Designing a minibinder against a carrier domain-containing protein from Entotheonella factor

This site poses a problem of mixed chemistry: hydrophobic side chains lie among hydroxyl groups, charges and exposed loop backbone. A binder has to cover that surface while compensating polar groups for the water they lose.

The target is a carrier domain-containing protein from Entotheonella factor: MTIRETVLHYLAEVVTDYASFRLPDDVTDATKLDAFWLDSVVYTAFISRLEEALGYIPPSILEGPLFPETIGDLVGIYEGAVKE

The starting design is a helical minibinder of 94 residues: DRFKRELNQAFLKFVREFKQIFKEQGIKVSIDDVVEVANILFIKKVEQGELSEEDVEEVLKKFGLDNVDNAEEIYELLDDAVDNFIKKIKEFLQ

Co-folded model of the target and the binder:
């Protein structure tokens, strides 16, 4: 799975598990994350599942003032943090 | 919404502290259970103003995480982690 596919997979899983909500089929990179009713519990479960699946967490997710607004922003952060 | 994003980051760090405490005490736990336990204990302390050793034991028992041999040490570590998170939230509300 690509990073984008992994992000979408766990986003869909977490909103179902924590909010009893289905991820719309028509999401795009421009779709805002706030549209999924992500609170701190849902957000943390999502990021934590991503870390387990990907094996890393970008430092900007933990430490920086950078806050992704959209799916595309989030995917870009994870793709930019991939190292050889 | 800057406040919500900072709260999300702080809560993530809080849960990661809980996960590390469980790991160091030799307690195996799923990440979803860590998230739930941390949130329940945070809410309980906010509502009651304090968190007793019995409060923590009750929650941990519910998730099958209780350990009678180390209960006081685990309580102190988790209560301190909740306090650190509450301090962080209070800073955001300034």
């Amino acid at each position: 799975m690509t990073i984008r596919e992994t992000v979408l997979h766990y986003l869909a899983e977490v909103v179902t598990d924590y909010a009893s909500f289905r991820l719309p089929d028509d999401v795009t990179d421009a779709t805002k994350l706030d549209a999924f009713w992500l609170d701190s519990v849902v957000y943390t479960a999502f990021i934590s599942r991503l870390e387990e699946a990907l094996g890393y967490i970008p430092p900007s997710i933990l430490e920086g003032p950078l806050f992704p607004e959209t799916i595309g922003d989030l995917v870009g952060i994870y793709e930019g943090a991939v190292k050889e | 919404d800057r406040f919500k994003r900072e709260l999300n980051q702080a809560f993530l760090k809080f849960v990661r502290e809980f996960k590390q405490i469980f790991k160091e005490q030799g307690i195996k736990v799923s990440i979803d259970d860590v998230v739930e336990v941390a949130n329940i204990l945070f809410i309980k302390k906010v509502e009651q103003g304090e968190l007793s050793e019995e409060d923590v034991e009750e929650v941990l028992k519910k998730f099958g995480l209780d350990n009678v041999d180390n209960a006081e040490e685990i309580y102190e570590l988790l209560d301190d982690a909740v306090d650190n998170f509450i301090k962080k939230i209070k800073e955001f509300l300034q």

All structures and binding effects here are computed predictions, and none has been measured. Each round is compared with the baseline, the best design so far. Target residues are labelled as such; all others belong to the binder.

1. What does p.Lys19Arg + p.Ile31Val do to binding? Result: It strengthens predicted binding and becomes the baseline. On helix 1, Lys19 has no stable partner, whereas Arg19 forms a salt bridge with target Glu51. On helix 2, Val31 keeps isoleucine's contact with target Ser48 and adds target Arg49. Either gain may offset the loss of a Lys4 hydrogen bond and an Arg5 salt bridge.

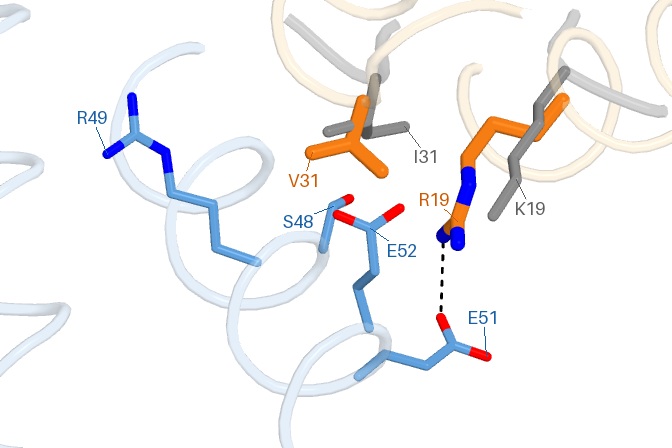
p.Lys19Arg + p.Ile31Val near target Ser48, Arg49 and Glu51, with old side chains gray, new ones orange and target residues blue. Throughout, dashed lines are the polar contacts of just the one model drawn; a bond that most other predictions lack is treated as absent in the text.

2. Would p.Asn8Thr + p.Leu12Phe bind less well than the baseline? Result: Yes, far less well in the prediction. On helix 1, Thr8 preserves the hydrogen bond to target Ser40. Leu12 nestles against target Tyr43, Thr44, Ile47 and Leu62, while Phe12 trades target Tyr43 for Ile57. Neighbouring Gln9 also loses contacts, suggesting that the ring is too bulky, though threonine may share the blame.

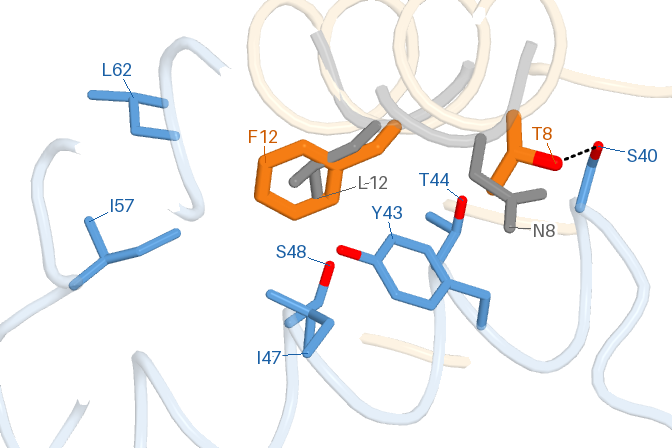
p.Asn8Thr + p.Leu12Phe with target Ser40, Tyr43 and Ile57.

3. Is p.Lys4Arg + p.Leu12Gly an improvement over the baseline? Result: No, it is a large predicted step backward. Lys4 only grazes target Leu38, while Leu12 fills a hydrophobic patch. The variant cannot be placed reliably, so its contacts are unknown. Glycine plausibly leaves that patch empty and loosens helix 1.

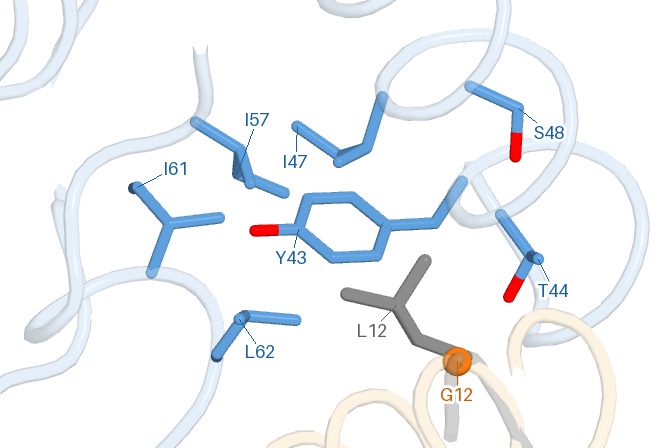
p.Leu12Gly with target Tyr43, Thr44, Ile47 and Leu62.

4. If only improvements are worth keeping, does p.Phe11Thr + p.Arg19His qualify? Result: It does not; predicted binding goes down. On helix 1, Phe11 covers target Ser40, Val41 and Thr44, but Thr11 reaches only the serine, to which it hydrogen-bonds. His19 loses the bridge to target Glu51. Both replacements may simply be too short.

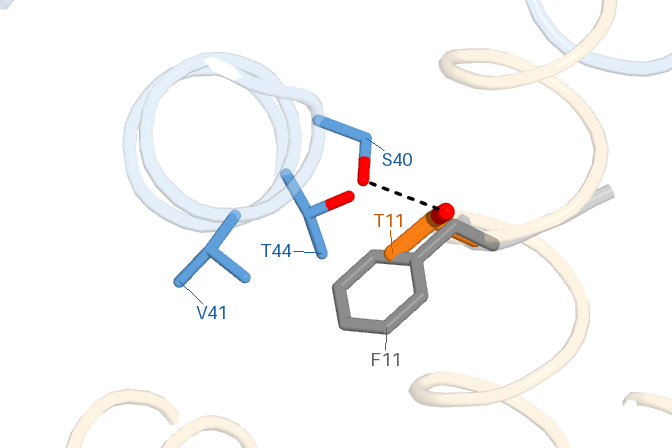
p.Phe11Thr with target Ser40, Val41 and Thr44.

5. Would you expect p.Leu7Phe + p.Arg19Glu to destabilise the complex? Result: Yes, strong destabilisation is predicted. Phe7 makes fuller contact with target Ser40 than leucine does. Glu19, however, replaces a salt bridge with a negative charge close to target Glu51, making repulsion the likelier cause.

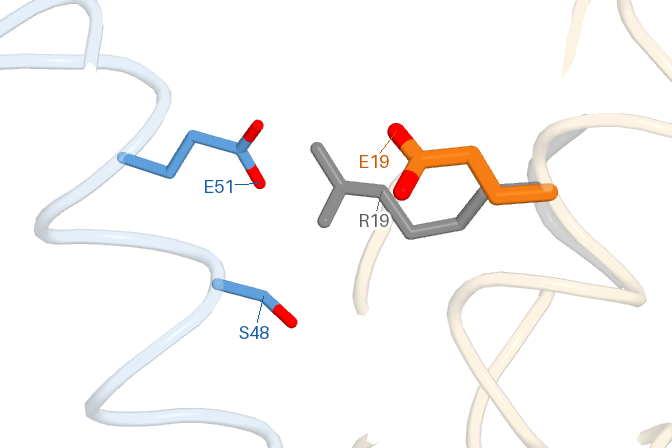
p.Arg19Glu with target Ser48 and Glu51.

6. What does p.Gln9Arg + p.Phe42Tyr do to binding? Result: It strengthens predicted binding, and both substitutions join the baseline. On helix 1, Gln9 hydrogen-bonds to the backbone of target Ile61, Leu62 and Gly64. Arg9 bonds to that of target Ser60, Ile61, Gly64 and Leu66, and adds packing against target Phe67. Nearby, Arg2 meets that same ring and Arg5 regains its bridge to target Glu69. Position 42 on helix 2 has no lasting target contact either way, so the gain probably comes from arginine's long reach and its ability to donate hydrogen bonds to backbone carbonyls.

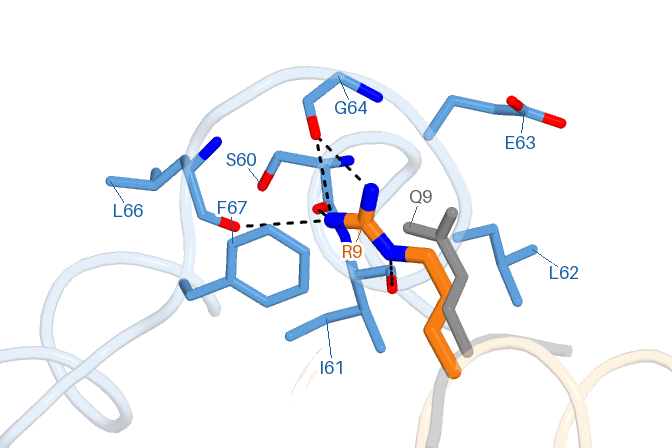
p.Gln9Arg with target Ser60, Ile61, Gly64, Leu66 and Phe67.

7. Would p.Phe11Lys + p.Glu91Lys bind less well than the baseline? Result: Yes, it is predicted to bind less well. Lys11 touches the same residues as phenylalanine and hydrogen-bonds to target Ser40, but Asn8 loses its bond to that serine, and the Leu12 backbone loses its bond to target Thr44. Position 91 on helix 4 stays out of contact, which points to Lys11.

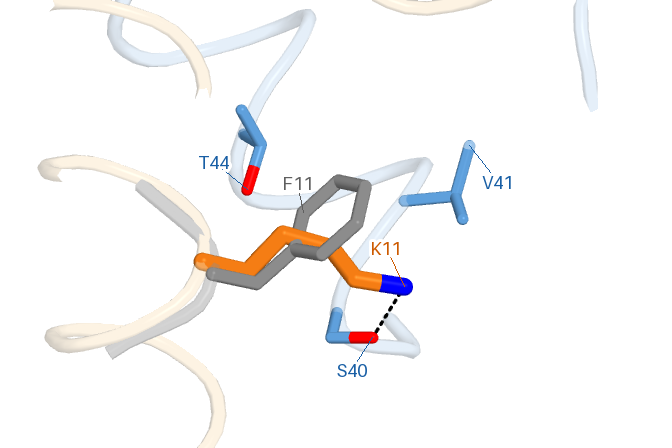
p.Phe11Lys with target Ser40, Val41 and Thr44.

8. Is p.Asp1Ser + p.Phe11Lys an improvement over the baseline? Result: No, it is a predicted step backward. At the chain's tip, Ser1 gives up only a faint contact with target Asp34. With Lys11, the same hydrogen bonds disappear again, along with the ring's contact with target Val41. The repeat suggests that a flexible, charged side chain covers this surface poorly.

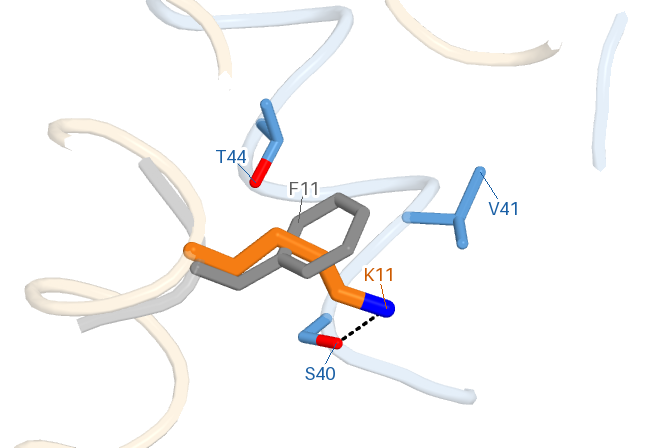
p.Phe11Lys beside target Ser40, Val41 and Thr44.

9. If only improvements are worth keeping, does p.Phe11Lys + p.Leu12Val qualify? Result: It does not; modelled binding goes down. Lys11 again misses target Val41, and the shorter Val12 no longer reaches target Leu62. Since the other Lys11 variants also fall behind, valine need not be responsible.

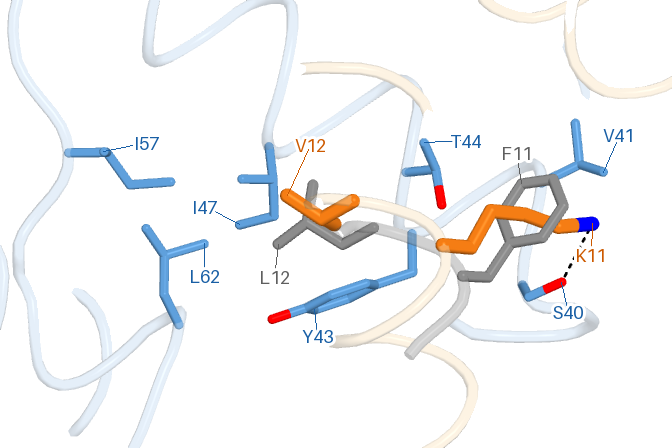
p.Phe11Lys + p.Leu12Val with target Val41, Thr44 and Leu62.

10. Would you expect p.Asn8Lys + p.Asn39Asp to destabilise the complex? Result: No, predicted stability stays about the same, and the baseline stands. Lys8 exchanges asparagine's hydrogen bond to target Ser40 for one to the backbone of target Leu38. It also meets target Phe67 as Arg2 and Glu6 leave it, apparently an even trade. On helix 2, Asp39 retains little of asparagine's contact with target Val41.

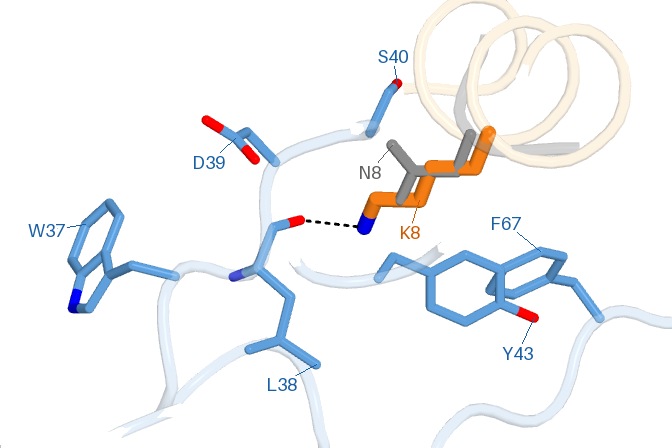
p.Asn8Lys with target Leu38, Ser40 and Phe67.

11. What does p.Asn8Lys + p.Leu12Val do to binding? Result: Nothing notable; predicted binding holds steady, and neither substitution is kept. Lys8 makes the same exchange. Val12 loses target Leu62 but holds target Tyr43, Thr44 and Ile47, so a somewhat smaller aliphatic residue seems tolerable, at least alongside Lys8.

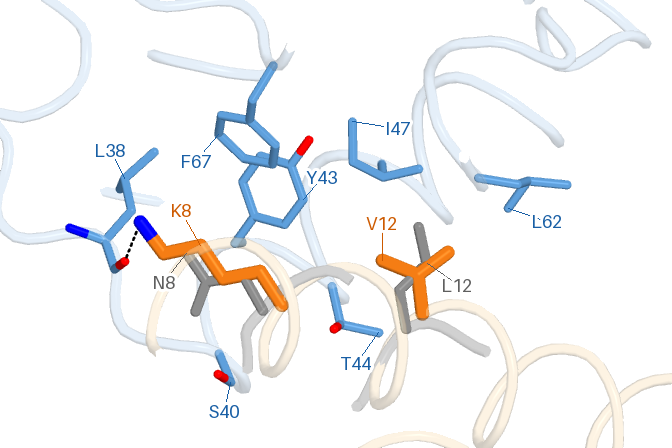
p.Asn8Lys + p.Leu12Val with target Leu38, Tyr43, Ile47 and Leu62.

12. Would p.Arg5Asn + p.Asn8Leu bind less well than the baseline? Result: Yes, weaker binding is predicted. Early in helix 1, Asn5 still touches target Phe67 but forfeits arginine's salt bridges to target Asp34 and Glu69. Leu8 keeps its packing, but its side chain cannot hydrogen-bond to target Ser40. Either polar loss could account for the decline.

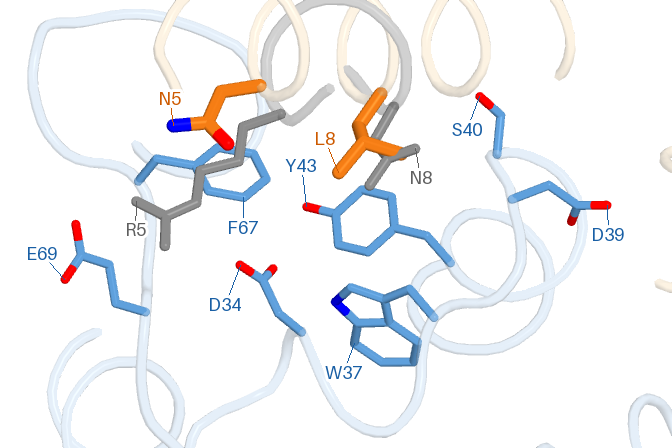
p.Arg5Asn + p.Asn8Leu with target Asp34, Ser40 and Glu69.

13. Is p.Asn8Lys + p.Ala81Glu an improvement over the baseline? Result: No, predicted binding is on par, so the baseline stays. Lys8 once more bonds to target Leu38 in place of Ser40. Position 81 on helix 4 engages the target in neither form, supporting the view that Lys8 is neutral.

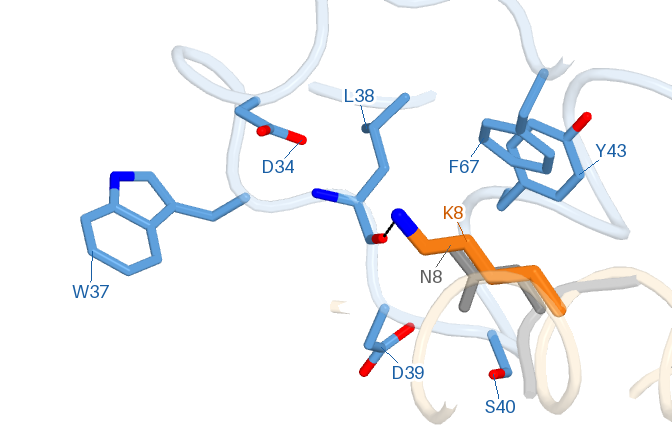
p.Asn8Lys with target Leu38, Ser40, Tyr43 and Phe67.

14. If only improvements are worth keeping, does p.Glu6Asp + p.Val31Thr qualify? Result: It does not; predicted binding falls sharply. The shorter Asp6 largely withdraws from target Phe67. Thr31 gains a hydrogen bond to target Glu52 but loses valine's packing against target Arg49, while Asp32 loses its bond to target Tyr18. Threonine resembles valine in shape, so its polarity may be the problem.

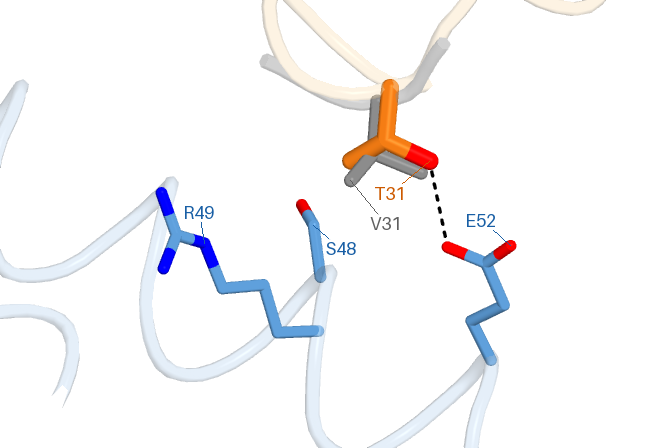
p.Val31Thr with target Ser48, Arg49 and Glu52.

15. Would you expect p.Asp1His + p.Val31His to destabilise the complex? Result: Yes, the modelled complex is far less stable. His1 loses only a marginal contact. His31 abandons valine's packing to lean on target Glu52 and hydrogen-bond to the backbone of target Ser48. The links from Asp32 to target Tyr18 and Arg5 to target Glu69 vanish, suggesting that the larger polar ring disturbs the fit.

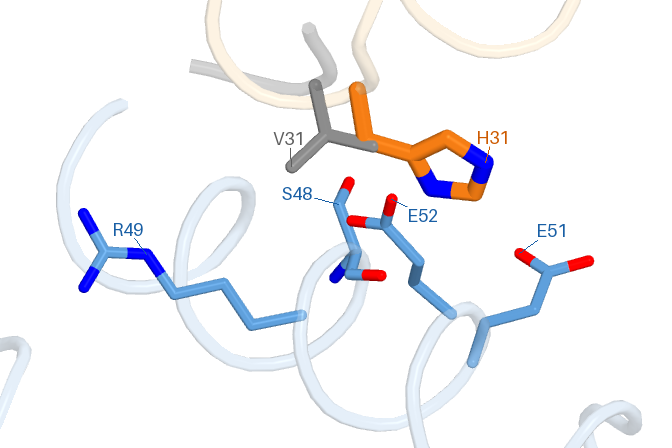
p.Val31His with target Ser48, Arg49 and Glu52.

16. What does p.Val31Asn + p.Asn39Val do to binding? Result: It greatly weakens predicted binding. Like threonine, Asn31 bonds to target Glu52 and loses target Arg49. Val39 only brushes target Val41, but a similar loss is tolerated in round 10. Polarity at position 31 is again the likely cause, although no round changes that residue alone.

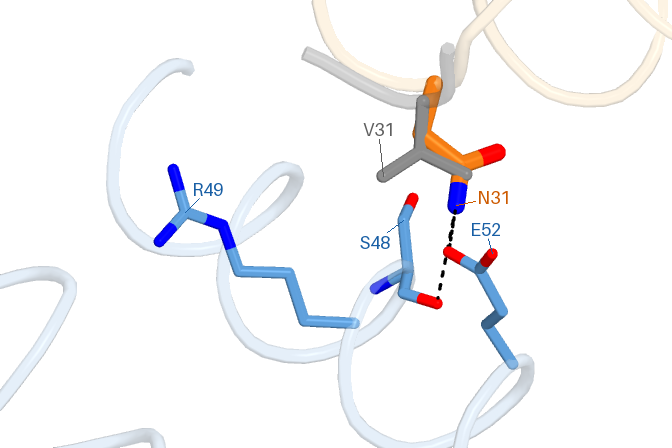
p.Val31Asn with target Ser48, Arg49 and Glu52.

The best design comes from round 6 and carries p.Gln9Arg + p.Lys19Arg + p.Ile31Val + p.Phe42Tyr. Its interface is confidently modelled, and it is predicted to bind far better than the start.

Final sequence: DRFKRELNRAFLKFVREFRQIFKEQGIKVSVDDVVEVANILYIKKVEQGELSEEDVEEVLKKFGLDNVDNAEEIYELLDDAVDNFIKKIKEFLQ

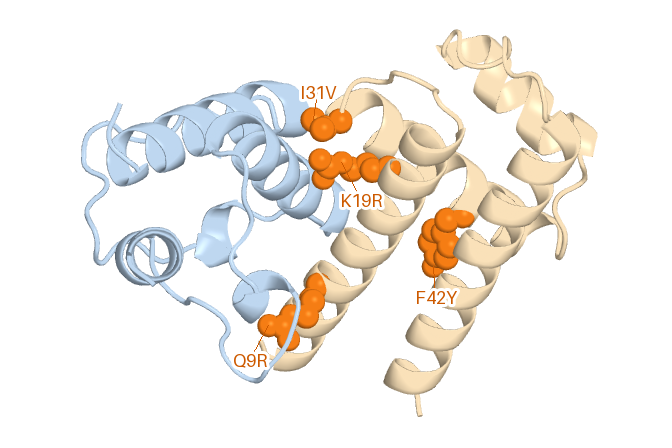
The final complex, with the target pale blue, the binder pale orange and side chains that differ from the start as orange spheres.

The predictions favor a hydrophobic centre on helix 1: Phe11 over target Val41 and Thr44, and an aliphatic residue such as Leu12 against target Tyr43 and Ile47. Around it, they favor Arg9 for the target backbone from Ser60 to Leu66, Arg5 for target Asp34 and Glu69, and Arg19 beside Arg16 for target Glu51. Position 8 accepts asparagine or lysine as a hydrogen-bond donor, while helix 2 does best with small, nonpolar Val31 against target Ser48 and Arg49.

Because the substitutions come in pairs, these preferences remain inferences. The predictions argue against glycine or phenylalanine at 12, threonine or lysine at 11, histidine or glutamate at 19, and polar residues at 31, even when they add a hydrogen bond.